# Designing a minibinder for a HEPN domain-containing protein from Alcaligenaceae

Target sequence: MQAWLRDSVGKLNDSGLAQATISTRLSAAYDAIFSGALALINAQGYRVDASEGHHKIAIEILASSLGYTEIQHEELQVVRESRNQRYDGRPPSELQVKEAREWAQRTLQDVCHWFEKRHPDLLKK

Starting binder sequence: SLNLNKPLESFFDKVDEAEPTQYEPMLIKLIMAMLLMAMADKIEENGGKITLEEYREIKKKMVEKVKGEKGLSPEVKQALLDHLDEVEEEVKNQ

Predicted structure:
């Protein structure tokens, strides 16, 4: 259990606090959003393959589970797609990074609230 | 420069000792991501540094989040609160 957590937090620490490129900062924000989606999926009893084809579906489940509007869901999918812009060779903008981080903070807070309200038995050891 | 490797090693040792529940590792990741992104925003704005005042503002919000998170056991909450203190020491010494 702890090995994946150490690796995940360590990579985020390296990318967020070292001299990270703008593309790395965008990817870290998106990875945080995706981690929230995986948390919700796993808590609902499903296992998610980490293949690229499942990212869009994971974001759909995140938005649905948190009760987001269609517009909010579409904005999250834009963040996912901005991660894929590396194929045209253009780095993301500072605005795209800022918006991705705002969505990361919002979704992470909302996922934490979701666990608080729906899974109190997670407090038991 | 700011190096969090030592605090992270101590933190994960405390988490291992706390024997977290099935879902606590995911909550721990979410909270750590919130911390690291808030710090990264300030480091980027300041050209590679974060001030102690900026960190203390982040810490205050993170303490409130950790204390209010019912999905975390008391032992994991304490490990997170201790980590926030250890990061503050690294910021003082950056």
């Amino acid at each position: 259990m702890q090995a994946w957590l150490r690796d995940s937090v360590g990579k985020l620490n390296d990318s967020g606090l070292a001299q990270a490129t703008i593309s790395t900062r965008l990817s870290a924000a998106y990875d945080a959003i995706f981690s929230g989606a995986l948390a919700l999926i796993n808590a609902q009893g499903y296992r998610v393959d980490a293949s690229e084809g499942h990212h869009k579906i994971a974001i759909e489940i995140l938005a649905s589970s948190l009760g987001y509007t269609e517009i909010q869901h579409e904005e999250l999918q834009v963040v996912r797609e901005s991660r894929n812009q590396r194929y045209d060779g253009r780095p993301p903008s500072e605005l795209q990074v800022k918006e991705a981080r705002e969505w990361a903070q919002r979704t992470l807070q909302d996922v934490c609230h979701w666990f608080e309200k729906r899974h109190p038995d997670l407090l038991k050891k | 420069s700011l190096n969090l490797n030592k605090p992270l090693e101590s933190f994960f040792d405390k988490v291992d000792e706390a024997e977290p529940t099935q879902y606590e590792p995911m909550l721990i990741k979410l909270i750590m991501a919130m911390l690291l992104m808030a710090m990264a925003d300030k480091i980027e704005e300041n050209g590679g540094k974060i001030t102690l005042e900026e960190y203390r503002e982040i810490k205050k919000k993170m303490v409130e989040k950790v204390k209010g998170e019912k999905g975390l056991s008391p032992e994991v909450k304490q490990a997170l609160l201790d980590h926030l203190d250890e990061v503050e020491e690294e910021v003082k010494n950056q």

All structures and effects on binding described here are computed predictions, not measurements.

## M26D and A33S

What do M26D and A33S do in the binder's second helix? Predicted affinity increases, and both replacements are kept. Met26 lay against the target's Trp4 and Ala39. Asp26 gives up Trp4, keeps Ala39 and hydrogen-bonds to the target's Asn42, whose amide suits a polar partner. Ser33 rests on the target's Leu108, which Ala33 only grazed. Either change could explain the gain.

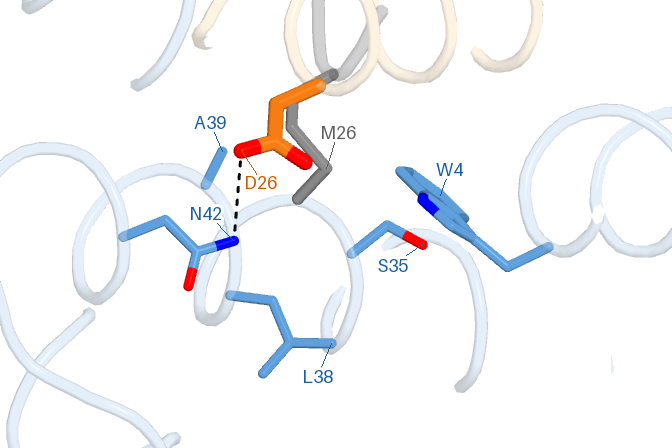
M26D near the target's Trp4, Ala39 and Asn42, with the old side chain gray, the new one orange and target residues blue. These views use one predicted model apiece and draw its polar contacts as dashes; a bond that most other predictions lack is treated as absent in the text.

## F12G, Y23W, L30W and A38K

How does a variant with F12G, Y23W, L30W and A38K fare? The predicted effect is strongly negative, and no reliable binding arrangement emerges. Glycine removes the ring that covered the target's Leu5, Arg6 and Val9. Tryptophan may crowd the spot where Leu30 met the target's Leu108, Val111 and Cys112, though neither replacement is tested alone.

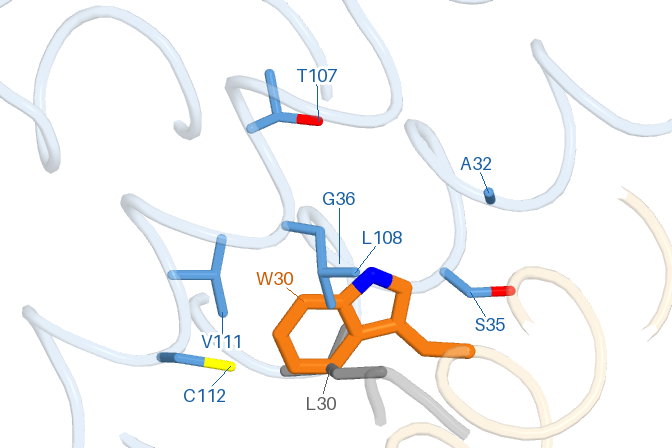
L30W beside the target's Leu108, Val111 and Cys112.

## M37R

What if M37R is made alone, in the second helix? Predicted affinity decreases sharply, leaving the binder's placement uncertain. Met37 nestled against the target's Leu12 and Ala29. Arginine probably fits poorly because it brings a large charged group to a nonpolar patch close to the target's own Arg101.

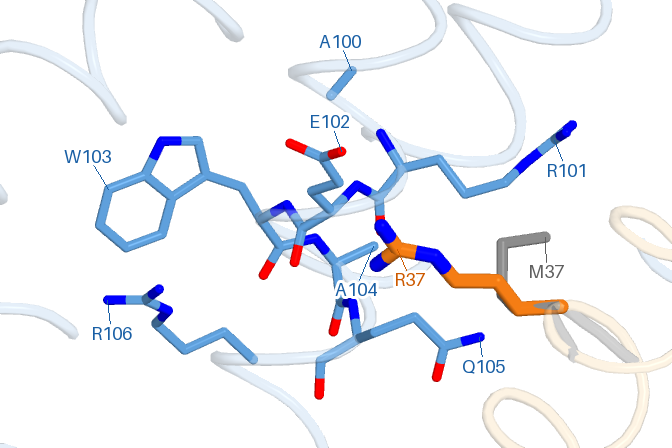
M37R, laid onto the earlier design's pose, with the target's Arg101, Ala104 and Gln105.

## K29L and S33N

And K29L with S33N, a turn apart on that helix? The predicted effect is strongly negative, with no dependable model of the complex. Lys29 lay along the target's Trp4 and Leu5 and hydrogen-bonded to its Ser8 and Ser35, bonds a leucine side chain cannot make. Asn33 also needs more room than serine beside the target's Leu108.

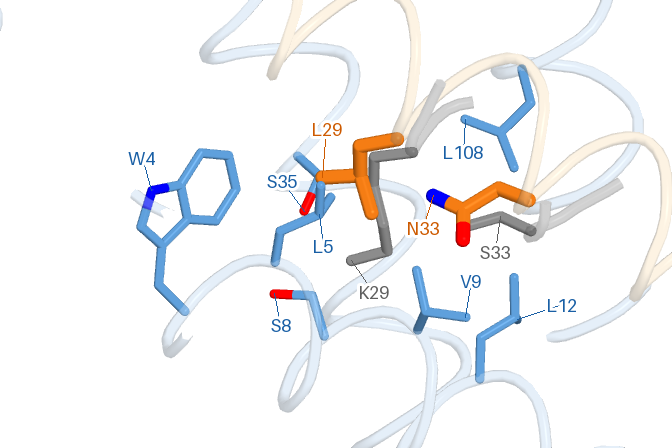
K29L and S33N among the target's Trp4, Leu5, Ser8, Ser35 and Leu108.

## L27V, A40M, D41N and S73N

What comes of L27V, A40M, D41N and S73N? Predicted affinity decreases, so the variant is dropped. Asp41's salt bridge to the target's Arg101 becomes a hydrogen bond from neutral Asn41, a plausible cost. Val27 keeps the target's Phe115 and adds Leu123, while Met40 meets the target's Gly16 just as alanine did. Loop position 73 remains marginal.

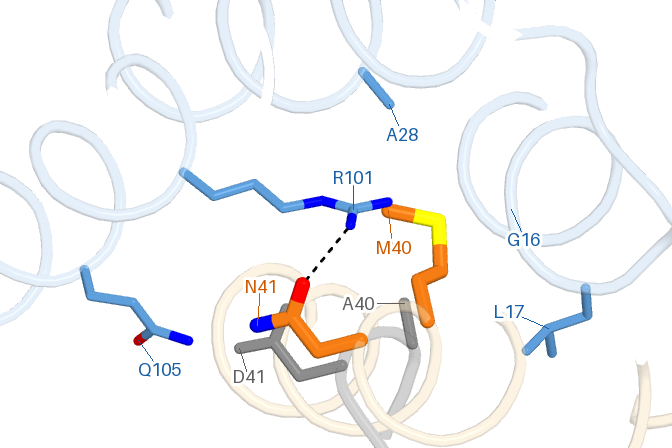
A40M and D41N near the target's Gly16 and Arg101.

## F12L, E24L, I31L and M34I

How do F12L, E24L, I31L and M34I perform together? The predicted effect is large and negative, and the binder finds no convincing position. Leu12 offers less surface than phenylalanine to the target's Leu5, Arg6 and Val9, and branched Ile34 may sit differently from methionine on the target's Leu108. The binder's Glu24 and Ile31 had no persistent contact to lose.

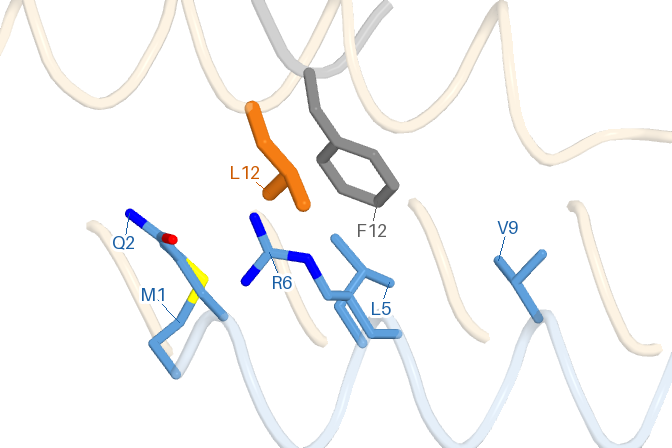
F12L beside the target's Leu5, Arg6 and Val9.

## T21Y, L36I, G48T and S73E

What follows from T21Y, L36I, G48T and S73E? Predicted affinity decreases steeply, and the docking becomes uncertain. The binder's Leu36 rested on the target's Leu12 and Asn13, and isoleucine, branching closer to the backbone, may not reproduce that fit. The other replacements alter loops, including Thr21 against the target's Leu123, so the cause is unresolved.

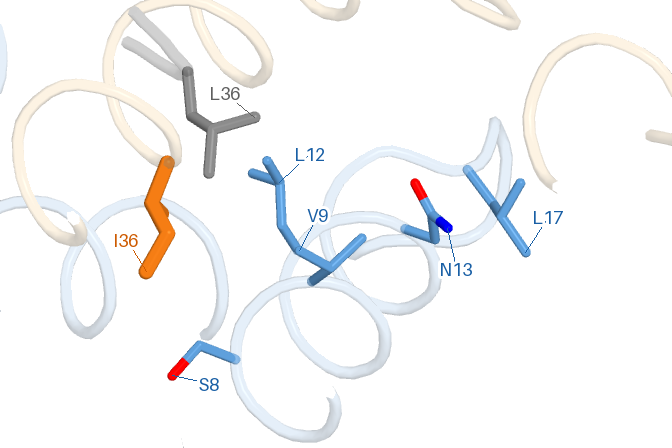
L36I next to the target's Leu12 and Asn13.

## Q22S, Y23F, L30F and E69Q

What about Q22S, Y23F, L30F and E69Q? The predicted effect is strongly negative, without a trustworthy bound structure. Phe30, like tryptophan earlier, may be too bulky against the target's Leu108, Val111 and Cys112. Tyr23, which lay on the target's Ala43 and Leu122, also loses its hydroxyl. The binder's Gln22 and Glu69 made little or no contact.

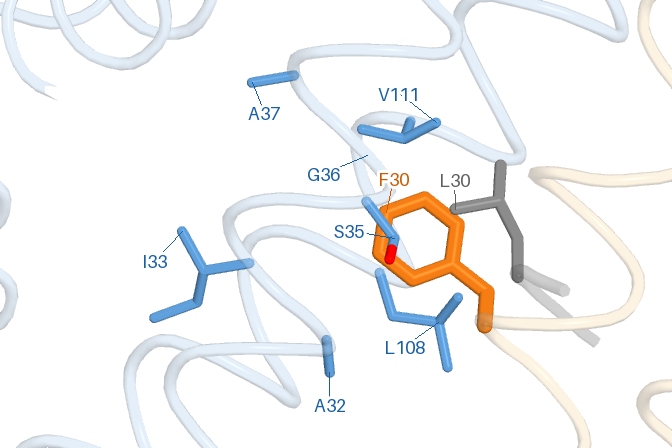
L30F with the target's Ala32, Ser35, Leu108 and Val111.

## D26E and M34L

How do the conservative replacements D26E and M34L turn out? Predicted affinity decreases greatly, and no clear binding mode remains. Glutamate's extra carbon could spoil the hydrogen bond that Asp26 made to the target's Asn42. Equally, leucine may not copy the fit of flexible Met34 against the target's Leu108.

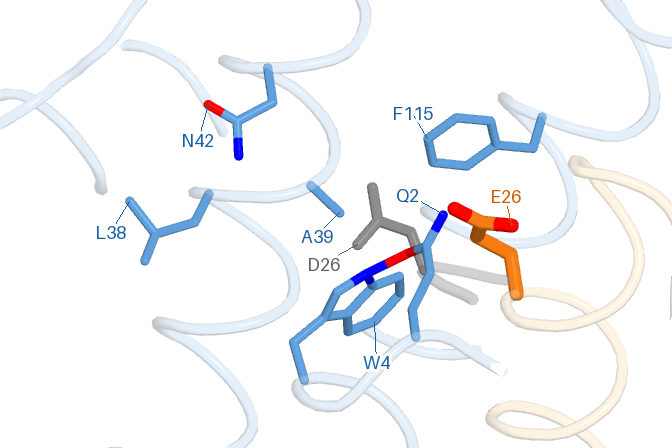
D26E near the target's Ala39 and Asn42.

## E69Q

What does E69Q do by itself, in a binder loop? The predicted effect is positive, and this variant becomes the best design so far. Glu69 only brushed the target's Cys112, Phe115 and Glu116. Gln69 hydrogen-bonds to the backbone of Cys112. Its amide can donate such a bond, and losing a negative charge near Glu116 probably helps too. The earlier loss in a variant containing E69Q therefore likely came from its companions.

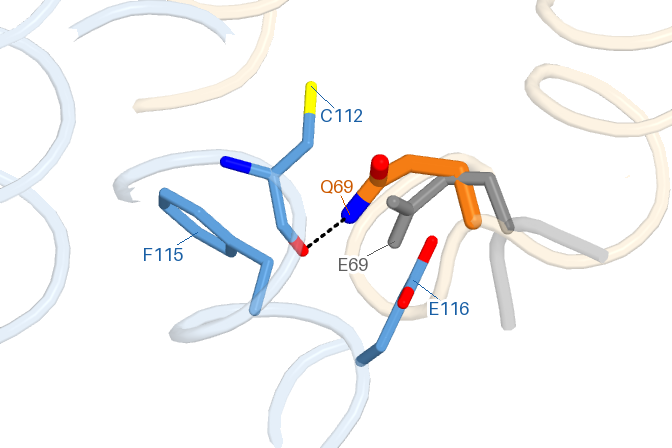
E69Q beside the target's Cys112, Phe115 and Glu116.

## F12D, D16S, A18Q and D41N

Where do F12D, D16S, A18Q and D41N lead? Predicted affinity decreases sharply, and the binder shifts on the target. Asp12 makes none of phenylalanine's contacts, and the salt bridges from Asp16 to the target's Arg6 and from Asp41 to its Arg101 disappear. Ser16 and Gln18 instead hydrogen-bond to the target's Arg47 and Gly45, respectively. These bonds apparently do not compensate, and the binder's Leu4 and Leu8 also leave the target's Leu17 and Asn13.

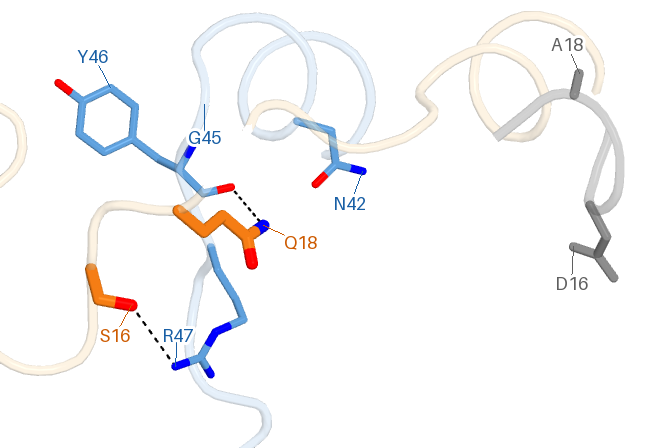
D16S and A18Q near the target's Gly45 and Arg47, with the old binder laid onto the new pose.

## L8I, I28K, E44L and K65M

What results from L8I, I28K, E44L and K65M? The predicted effect is heavily negative, and the complex cannot be modelled with confidence. Leu44 cannot form Glu44's salt bridge to the target's Arg25, and Lys28 puts a charge where isoleucine touched the target's Leu5. The binder's Leu8 and Lys65 also touched the target, so several causes are possible.

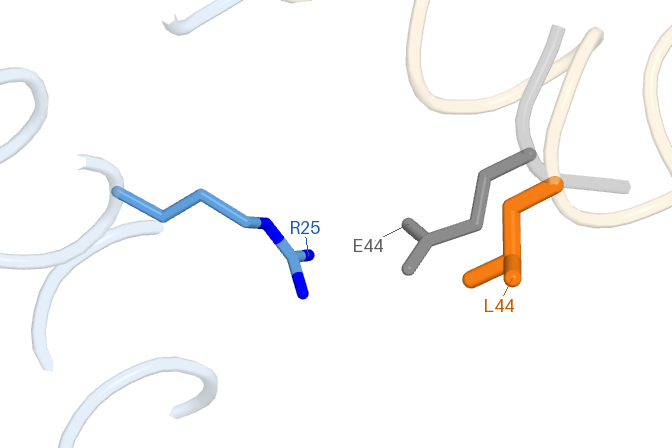
E44L, laid onto the earlier design's pose, beside the target's Arg25.

## N5D, Q22S, M37I and K61E

How does the binder respond to N5D, Q22S, M37I and K61E? Predicted affinity increases, and all four are carried forward. In the previous best design, Met37 leaned on the target's Arg101 and Ala104. Ile37 settles against its Ala32 and Gln105, and the binder's Ser33 now reaches Ala32 too.

A compact nonpolar side chain may fit better here, although M37I is not isolated. The other contacts explain little: Asp5 lies near the target's like-charged Asp14, Ser22 only skims its Lys124, and Glu61 has no lasting contact.

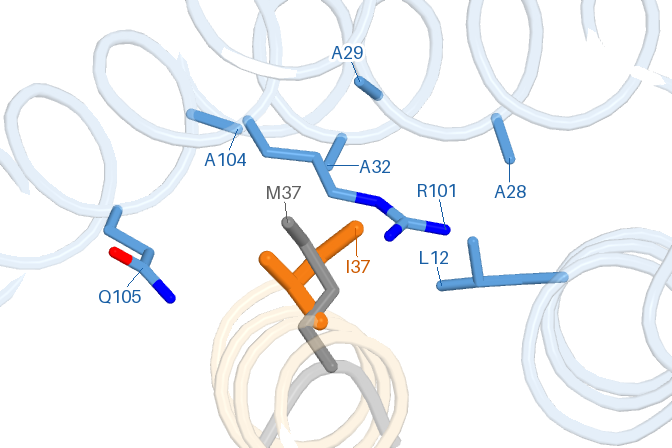
M37I among the target's Ala32, Arg101, Ala104 and Gln105.

## P25L, K29A, L36R and I37M

What happens with P25L, K29A, L36R and I37M, all in the second helix? Predicted affinity decreases markedly, with no credible bound arrangement. Ala29 cannot make lysine's hydrogen bonds or its salt bridge to the target's Asp31, and Arg36 brings charge to the target's Leu12. The variant also replaces Pro25, which sat on the target's Trp4, and restores Met37, so no single replacement can be blamed.

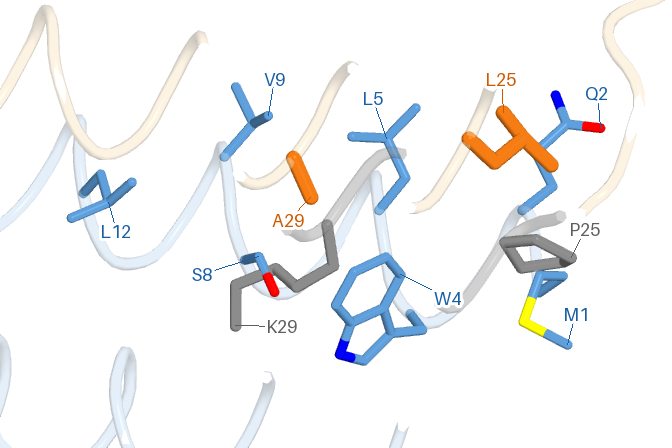
K29A and P25L near the target's Trp4, Leu5 and Ser8.

## V15Y, L36E, D41S and I43E

How do V15Y, L36E, D41S and I43E affect binding? The predicted effect is strongly negative, and the binder's position is poorly defined. Glutamates replace the nonpolar side chains that met the target's Leu12 and Leu17, probably an unfavorable match. Ser41 cannot form a salt bridge with the target's Arg101, and Tyr15 adds bulk where valine just reached its Gln2.

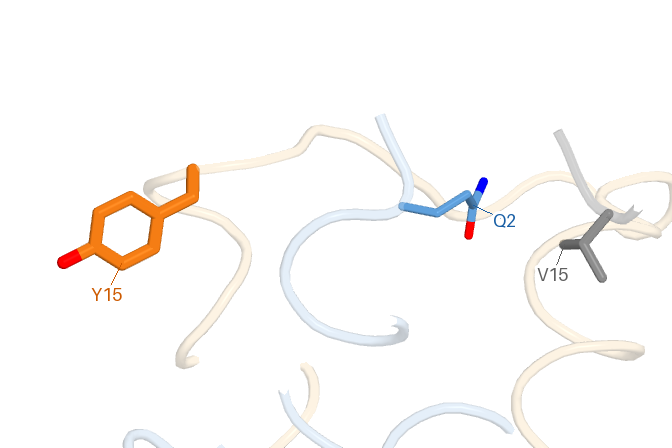
V15Y, laid onto the earlier design's pose, next to the target's Gln2.

## P25L, K29M, S33K and E44W

What do P25L, K29M, S33K and E44W bring? Predicted affinity decreases by a wide margin, and no reliable complex emerges. Met29 resembles lysine in shape but lacks its charged tip, and Trp44 cannot form salt bridges with the target's Arg25 and Arg101. Lys33 may be too long beside the target's Ala32, and Pro25 is again removed from the target's Trp4.

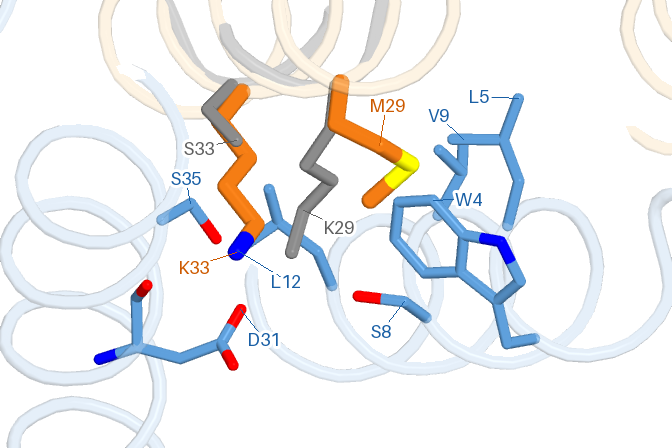
K29M and S33K, laid onto the earlier design's pose, near the target's Ser8, Asp31 and Ser35.

## The final design

The best design overall carries N5D, Q22S, M26D, A33S, M37I, K61E and E69Q. Its predicted affinity is far higher than the starting binder's, and its interface is modelled with confidence.

Final sequence: SLNLDKPLESFFDKVDEAEPTSYEPDLIKLIMSMLLIAMADKIEENGGKITLEEYREIKKEMVEKVKGQKGLSPEVKQALLDHLDEVEEEVKNQ

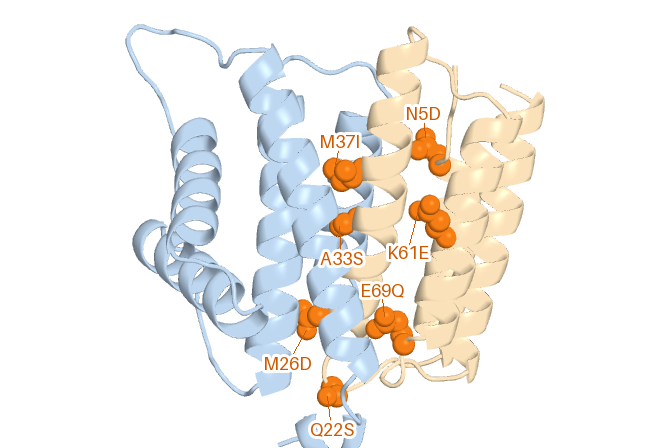
The final complex, with the target pale blue, the binder pale orange and side chains that differ from the start as orange spheres.

## What this target wants from a binder

The predictions favor a closely fitted nonpolar face, mostly on the binder's second helix. Leu30 and Met34 cover the target's Leu108, Leu36 its Leu12, Ile37 its Ala32, and Ile43 its Leu17. Small Ser33 sits among them, while Phe12 on the first helix covers the target's Leu5 and Val9.

They also favor matched polar partners. The binder's Lys29 serves the target's Ser8, Asp31 and Ser35, Asp26 bonds to its Asn42, and neutral Gln69 bonds to its Cys112 backbone. Acidic side chains at binder positions 16, 41 and 44 pair with the target's Arg6, Arg101 and Arg25.

The predictions argue against arginine at binder position 37. Less certainly, since these replacements came in groups, they disfavor large rings at 30, bigger side chains at 33, charges at 36, and the loss of Phe12, Lys29 or the salt-bridging acids.